Q: What surface of the target does the binder cover?

A: The binder, a nanobody, covers several loops and part of a helix on a Paenibacillus serine protease. All structures and binding changes here are computed, not measured.

Q: These are the sequences, numbered sequentially rather than by an antibody scheme.

Target: MSYFAITQDSRITDAVHLLGDAQMIKKILEQDIIGKRDEILHFDVKPNPGNEYMDYIESHLPIISNRLKQLWLRYDPKLFFKPVILLDQTVMRQEMYWLLIPDLIDCLASASAFHKNGTVKHLVLDRQKIGNCKVFKVAGLIERMIVIRLDVVESMLRRGFTGFQLCKVEMENG

Starting nanobody: QVQLQESGGGLVQAGGSLRLSCAASGNTSILDLMGWYRQAPGKEREFVAAILRSGSANYADSVKGRFTISRDNAKNTVYLQMNSLKPEDTAVYYCASPDLGYWGQGTQVTVSS

Backbone model:
């Protein structure tokens, strides 16, 4: 079984950009960890007439469209999401998105390599430690690394979801 | 809302041992990845060791086999056991939650030849 790291598609230059400061982002991340799960988040967006509202946005936090959330829940009903309202007040546009709060999985393989500053240089995951997880975050990295299983990827591609890039992840032990 | 406090630094002769401690206080339930970093004069800060709440640990190549990171989750404390110390281990050692951006003030380790 293959696994893929998902990131926002950098080729989409008019991707909607969420406004927020470092303290706001840090508070949201800390709240996610402690399980304060019923809060609705609000973000203003940077005004741009060409703003594209894609299915996967990761400028500060990994937020996904409602249709992508519904697909991921079909594959993993235990996934948890917080509602996010995006506001473009210059054109009075409001869009519902969902913040992915993934399980944190201790699945780094010993073959992984790191730069001197601790960031990942070469990522290798241990397939046995992943188990049956389909959408998850890799524990032990400074960087946010969200990984999805091949069956979920294939479904996303067949259904024409947009806004993401995929990189196959090297696996060890199967 | 997390504070990290290092202790246990000092002066030691080459070949000796030292144990560093890092006490976490505040909202410690958010801490999973914890680590030690070091910075020698005139050099960039570098990774030494890291440990997850699960006990899974990884090390920089320069310290493998000599240093051991451990943690006591009940005490919210992370340790770095440093054995077979060399003069090139001389640095300020920082405790960190690097993914969340929390850093301690640092503790000096000096290894004399």
């Amino acid at each position: 079984m293959s696994y893929f790291a998902i990131t926002q598609d950098s080729r989409i230059t008019d991707a909607v950009h969420l406004l927020g400061d470092a303290q706001m982002i840090k508070k949201i991340l800390e709240q996610d960890i402690i399980g304060k799960r019923d809060e609705i988040l609000h973000f203003d967006v940077k005004p741009n007439p060409g703003n594209e509202y894609m299915d996967y946005i990761e400028s500060h936090l990994p937020i996904i469209s409602n249709r992508l959330k519904q697909l991921w829940l079909r594959y993993d009903p235990k996934l948890f999401f917080k509602p996010v309202i995006l506001l473009d007040q210059t054109v009075m546009r409001q869009e519902m998105y969902w913040l992915l709060i993934p399980d944190l999985i201790d699945c780094l393989a010993s073959a992984s390599a790191f730069h001197k500053n601790g960031t990942v240089k070469h990522l290798v995951l241990d397939r046995q430690k992943i188990g049956n997880c389909k959408v998850f975050k890799v524990a032990g990295l400074i960087e946010r690394m969200i990984v999805i299983r091949l069956d979920v990827v294939e479904s996303m591609l067949r259904r024409g979801f947009t806004g993401f890039q995929l990189c196959k992840v090297e696996m060890e032990n199967g | 809302q997390v504070q990290l406090q290092e202790s246990g630094g000092g002066l030691v002769q080459a070949g000796g041992s030292l144990r560093l401690s890092c006490a976490a206080s505040g909202n410690t339930s958010i801490l999973d990845l914890m680590g030690w970093y070091r910075q020698a004069p005139g050099k960039e800060r570098e990774f030494v060791a890291a440990i997850l709440r699960s006990g899974s640990a990884n090390y920089a190549d320069s310290v493998k086999g000599r240093f051991t990171i451990s943690r006591d989750n009940a005490k919210n404390t992370v340790y770095l056991q440093m054995n077979s110390l060399k003069p090139e281990d001389t640095a300020v050692y920082y405790c960190a939650s690097p993914d969340l951006g929390y850093w301690g003030q640092g503790t000096q380790v000096t290894v004399s030849s």

What happens when the binder's Tyr102, in CDR3, changes to Pro?

A: The mutant is a poorer predicted binder, so the starting design stays. Tyr102 rests against the target's Lys26 and hydrogen-bonds to its Glu30. Proline cannot donate that bond, and no reliable binding position emerges.

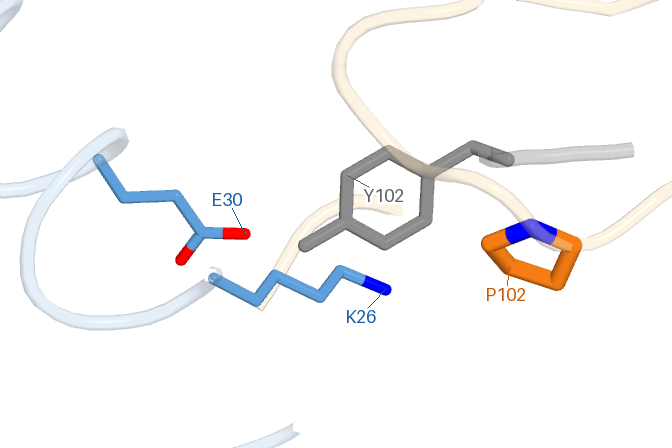
Tyr102 to Pro, overlaid on the earlier pose near Lys26 and Glu30, with the old side chain gray, the new orange and target residues blue. In every panel, a dashed line is a polar contact in that particular model; some don't hold up in repeat predictions, and the text doesn't count them.

Q: And Leu33 to Phe, in CDR1?

A: It is predicted to bind much more tightly and becomes the best design so far. Leucine touches only the target's Gly140, whereas phenylalanine also reaches Leu141 and Ile142, probably burying more of this hydrophobic loop.

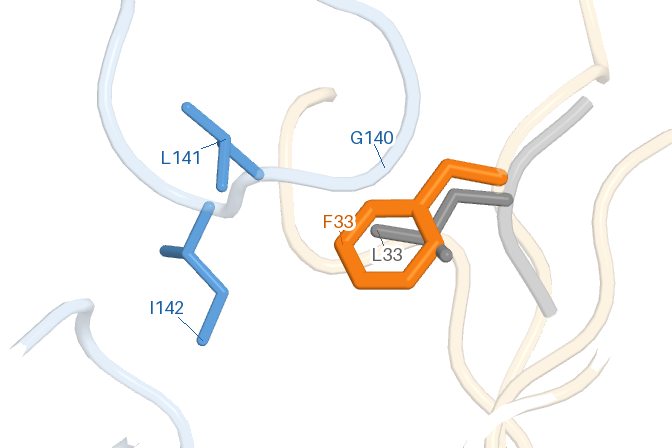
Leu33 to Phe beside the target's Gly140, Leu141 and Ile142.

Q: With Phe33 in place, what about Ser54 to Tyr in CDR2?

A: This is a far poorer predicted binder. Ser54 hydrogen-bonds to the target's Asp106, while the mutant has no dependable placement. The ring may be too bulky here.

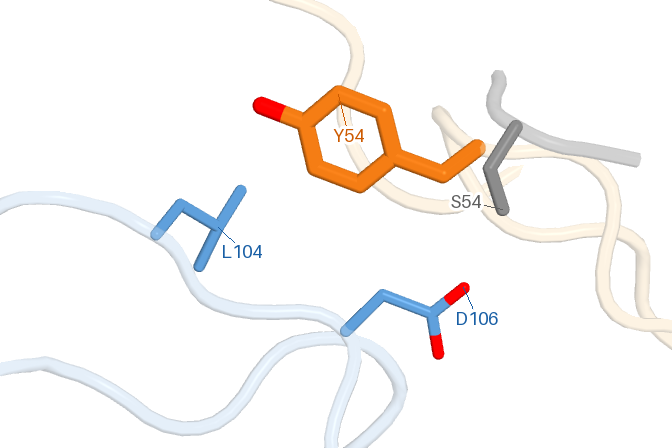
Ser54 to Tyr, overlaid on the earlier pose near the target's Leu104 and Asp106.

Q: How does Ile30 to Val, in CDR1, fare?

A: It is predicted to bind more weakly, so isoleucine stays. Ile30 lies against the target's Glu30 and Ile33, and the shorter valine trades both for the target's Ile34.

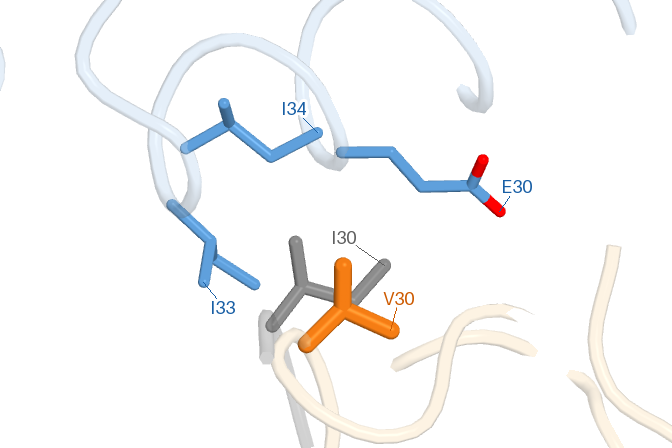
Ile30 to Val with the target's Glu30, Ile33 and Ile34.

Q: What does Phe33 to Gln do?

A: It makes a poorer predicted binder. Glutamine keeps touching the target's Gly140 and hydrogen-bonds to its backbone, but loses Leu141 and Ile142. The binder's Asn27 and Ile30 gain contacts on the target helix, apparently too little to replace the ring's hydrophobic packing.

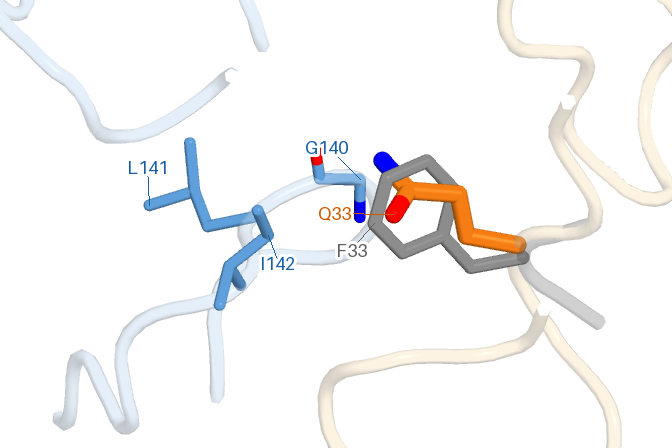
Phe33 to Gln beside the target's Gly140, Leu141 and Ile142.

Q: What about Ser56 to His, in CDR2?

A: The mutant is predicted to bind more weakly. Serine's hydrogen bond to the target's Asp106 disappears, and histidine only grazes Asp106 and Leu108. The small hydroxyl seems better placed for that carboxylate.

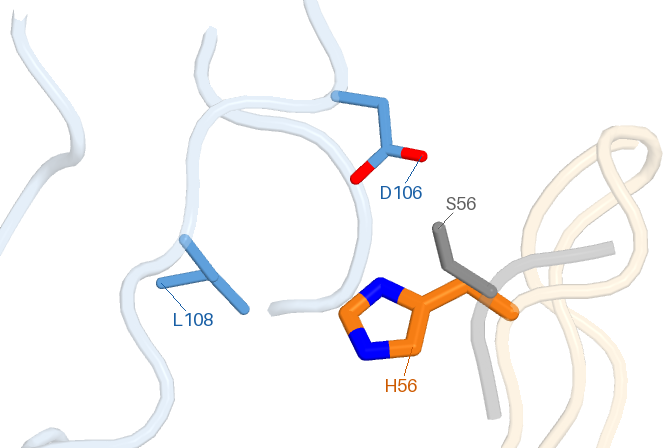
Ser56 to His near the target's Asp106 and Leu108.

Q: Suppose Asp32 to Gly and Phe33 to Gln in CDR1 come with Leu52 to Phe in CDR2?

A: That mutant is predicted to bind far more weakly. Beforehand, Asp32 touches the target's Leu104, Phe33 its hydrophobic loop, and Leu52 its Asp106 and Ala139. No convincing complex is predicted now, and the blame cannot be divided, though Gln33 is unfavorable even alone.

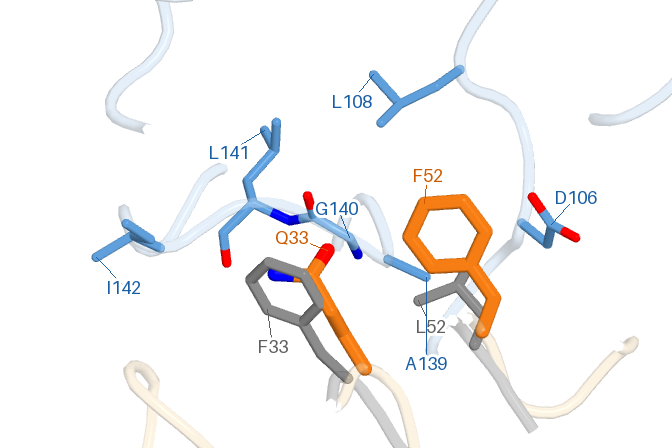
Phe33 to Gln and Leu52 to Phe, overlaid on the earlier pose near the target's Asp106 and Ala139 through Ile142.

Q: And Ser29 to Thr, in CDR1?

A: Predicted binding is about the same, and serine stays. It merely brushes the target's Ile34, and threonine makes no lasting contact, so this position seems peripheral.

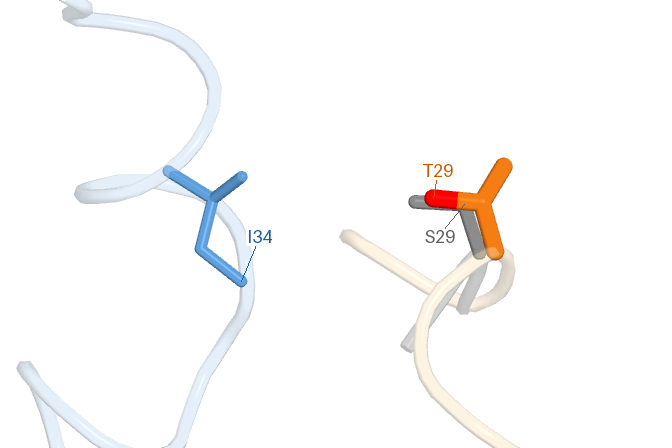
Ser29 to Thr near the target's Ile34.

Q: What comes of Leu52 to Pro and Ser56 to Val, with Gly101 to Thr in CDR3?

A: The result is a much poorer predicted binder, with no trustworthy placement. Leu52 had rested on the target's Asp106 and Ala139, Ser56 had bonded to Asp106, and Gly101 had skimmed Lys26. Valine lacks the hydroxyl and proline may distort CDR2, but the effects cannot be separated.

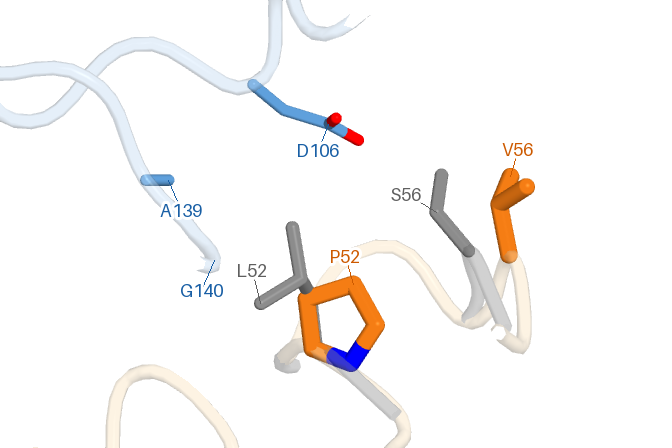
Leu52 to Pro and Ser56 to Val, overlaid on the earlier pose near the target's Asp106, Ala139 and Gly140.

Q: How about Ile30 to Val and Met34 to Ile in CDR1, together with Ser54 to Gly?

A: This is a better predicted binder, and all three carry forward into the best design so far. Val30 keeps the target's Glu30 but loses its Ile33, the binder's residue 34 has no stable contact either way, and Gly54 gives up the bond to Asp106. Meanwhile the binder's Asp32 gains contact with the target's Ala139 and a hydrogen bond to the Gly140 backbone. The loops may settle differently, but no single mutation earns the credit, and Val30 alone was unfavorable.

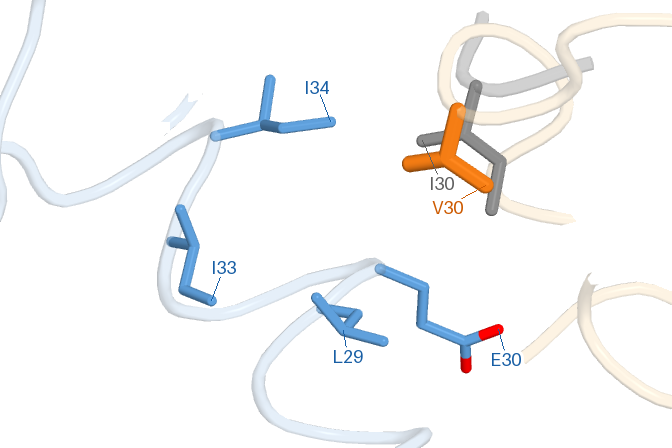
Ile30 to Val with the target's Leu29, Glu30, Ile33 and Ile34.

Q: From there, what does Arg53 to Lys do in CDR2?

A: It leaves predicted binding essentially unchanged, so arginine remains. Arg53 hardly reaches the target's Leu104, and lysine keeps the charge without any consistent contact.

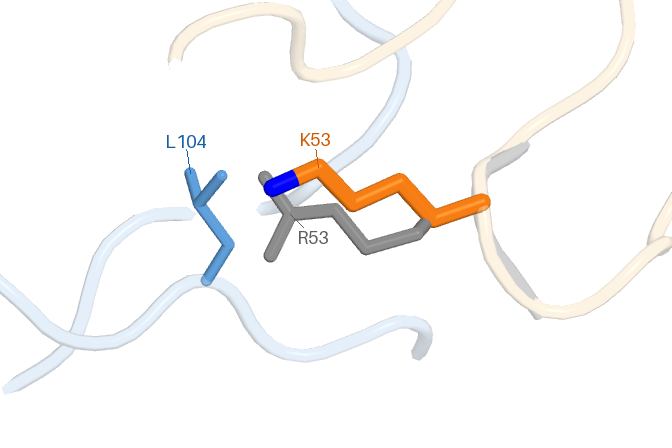
Arg53 to Lys near the target's Leu104.

Q: And Asn58 to Arg, also in CDR2?

A: The mutant is predicted to bind more tightly and is now the best design so far. Asparagine has no persistent contact, while the longer arginine lies against the target's Phe114, plausibly because its flat, charged end suits an aromatic ring. The binder's Val30 also picks up the target's Leu29.

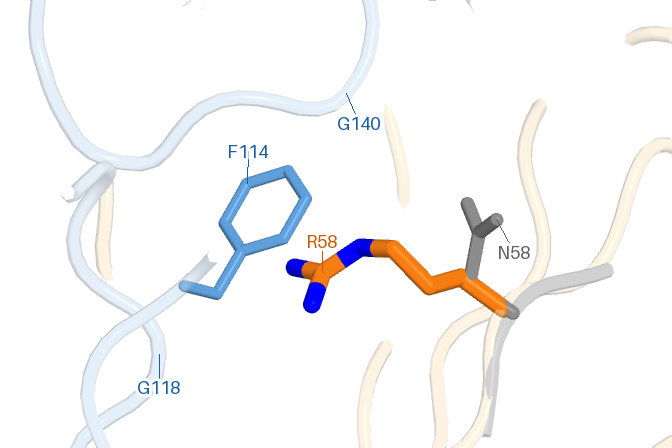
Asn58 to Arg with the target's Phe114, Gly118 and Gly140.

Q: What if Tyr102 becomes His?

A: Predicted binding is comparable, and tyrosine is kept. Histidine preserves the hydrogen bond to the target's Glu30 and also leans against that residue. Given the proline result, a polar ring able to donate this bond appears to be what counts.

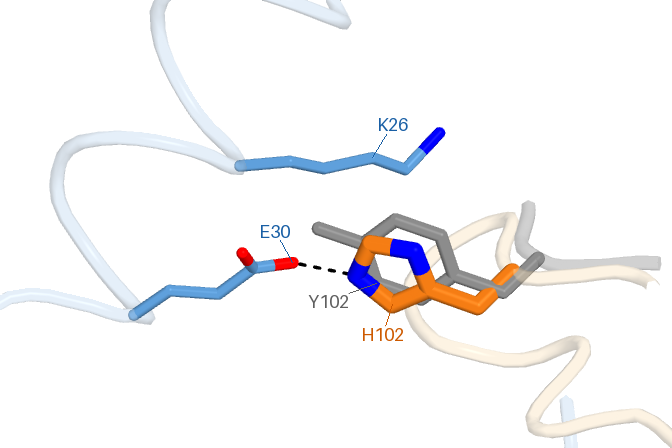
Tyr102 to His near the target's Lys26 and Glu30.

Q: What follows from Val30 to Ile, Phe33 to Leu and Ser56 to Arg together?

A: They give a poorer predicted binder. Ile30 adds the target's Glu30 to its Leu29 contact. Arg56 replaces serine's hydrogen bond with a salt bridge to Asp106 and bonds to the Leu108 backbone, but sits near the like-charged Lys129. The binder's Tyr37 gains the target's Ile142. However, Leu33 loses Leu141 and Ile142, Asp32 loses Ala139 and Gly140, and Leu52 also loses Gly140. The weakened hold on that loop may outweigh the gains, consistent with the earlier comparison of Leu33 and Phe33.

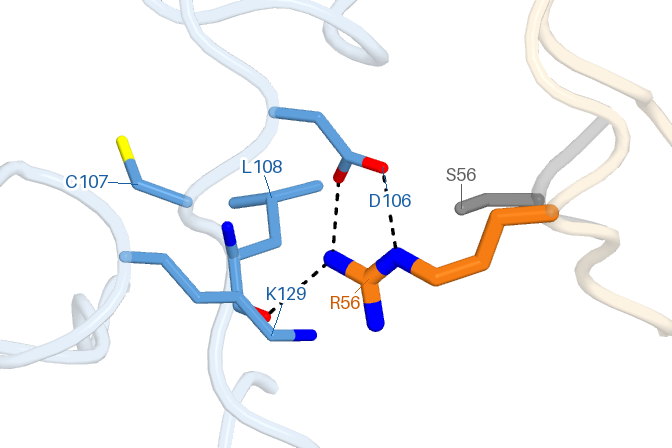
Ser56 to Arg with the target's Asp106, Cys107, Leu108 and Lys129.

Q: And Arg58 to Gly, with Pro98 to Tyr and Gly101 to Tyr in CDR3?

A: This mutant is predicted to bind far more weakly, and in a different pose. Arg58's contact with the target's Phe114 and Pro98's with Ile142 are gone. Instead, Gly58 brushes Ile40, Tyr98 rests on Gln94, and Tyr101, where glycine had no regular contact, grazes Gln94 and Glu95. Two new rings may not fit the original site, though neither is tested alone.

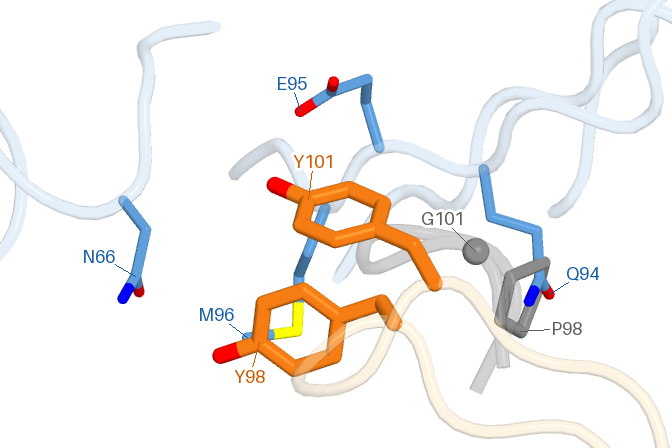
Pro98 to Tyr and Gly101 to Tyr, with the old binder overlaid on the new pose near the target's Asn66, Gln94, Glu95 and Met96.

Q: What about Asp99 to Gly, in CDR3?

A: It is a far poorer predicted binder. Asp99 sits against the target's Ile142, and with glycine no credible complex emerges. One contact hardly explains so large a loss, so aspartate may also help shape CDR3.

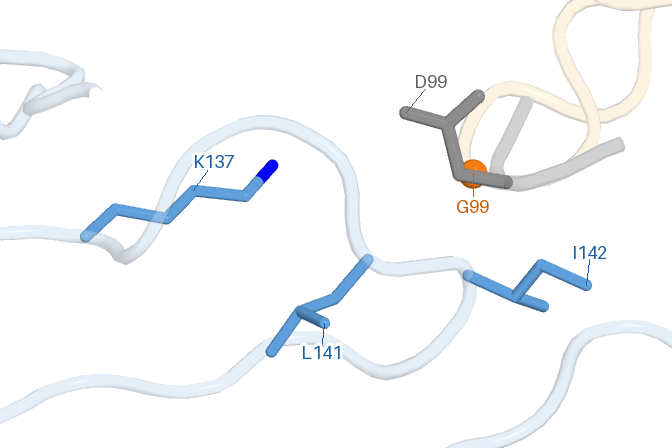
Asp99 to Gly, shown with the target's Lys137, Leu141 and Ile142.

Q: And Asp99 to Tyr?

A: It too is predicted to bind much more weakly. Tyrosine leaves the target's Ile142 for Lys137 and Arg144. The binder's Asp32 gains a salt bridge to Lys137, but Phe33 loses Ile142. Both replacements suggest that aspartate helps seat the binder around Ile142.

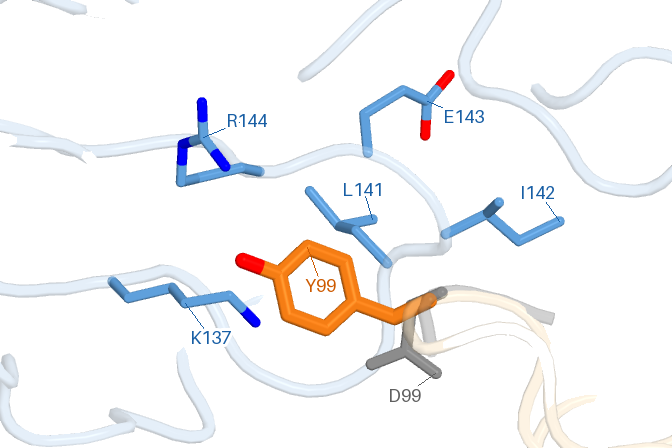
Asp99 to Tyr with the target's Lys137 and Leu141 through Arg144.

Q: Which design is best overall?

A: The one carrying Ile30 to Val, Leu33 to Phe, Met34 to Ile, Ser54 to Gly and Asn58 to Arg. It is predicted to bind far more tightly than the start, with a confidently modelled interface.

Final nanobody: QVQLQESGGGLVQAGGSLRLSCAASGNTSVLDFIGWYRQAPGKEREFVAAILRGGSARYADSVKGRFTISRDNAKNTVYLQMNSLKPEDTAVYYCASPDLGYWGQGTQVTVSS

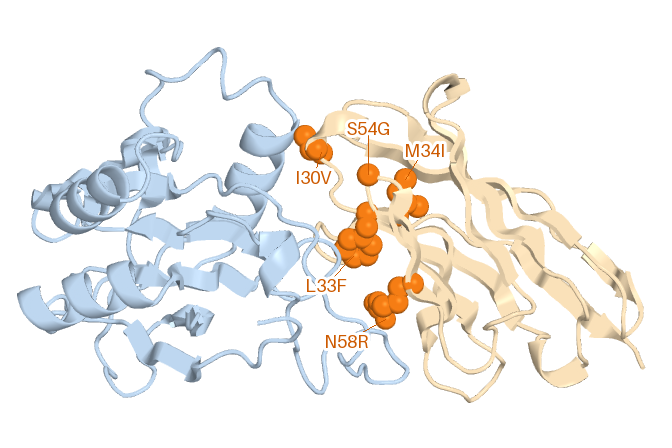
The final complex, with the target pale blue, the binder pale orange and side chains that differ from the start as orange spheres.

Q: What does this target want from a binder?

A: The predictions favor close coverage of the target's loop from Ala139 to Ile142. That means an aromatic ring at binder position 33, supported by Asp32, Leu52, Pro98 and Asp99. They also favor a small hydroxyl at 56 for the target's Asp106, a long arginine at 58 for Phe114, and tyrosine or histidine at 102 for Glu30. The framework's Phe47 keeps a backbone hydrogen bond to the target's Lys116, though it is never varied.

Positions 29 and 53 tolerate conservative swaps, and valine at 30 is favored only alongside other changes. The predictions argue against bulky rings at 54 or 56, leucine or glutamine at 33, proline at 102, and glycine or tyrosine in place of Asp99.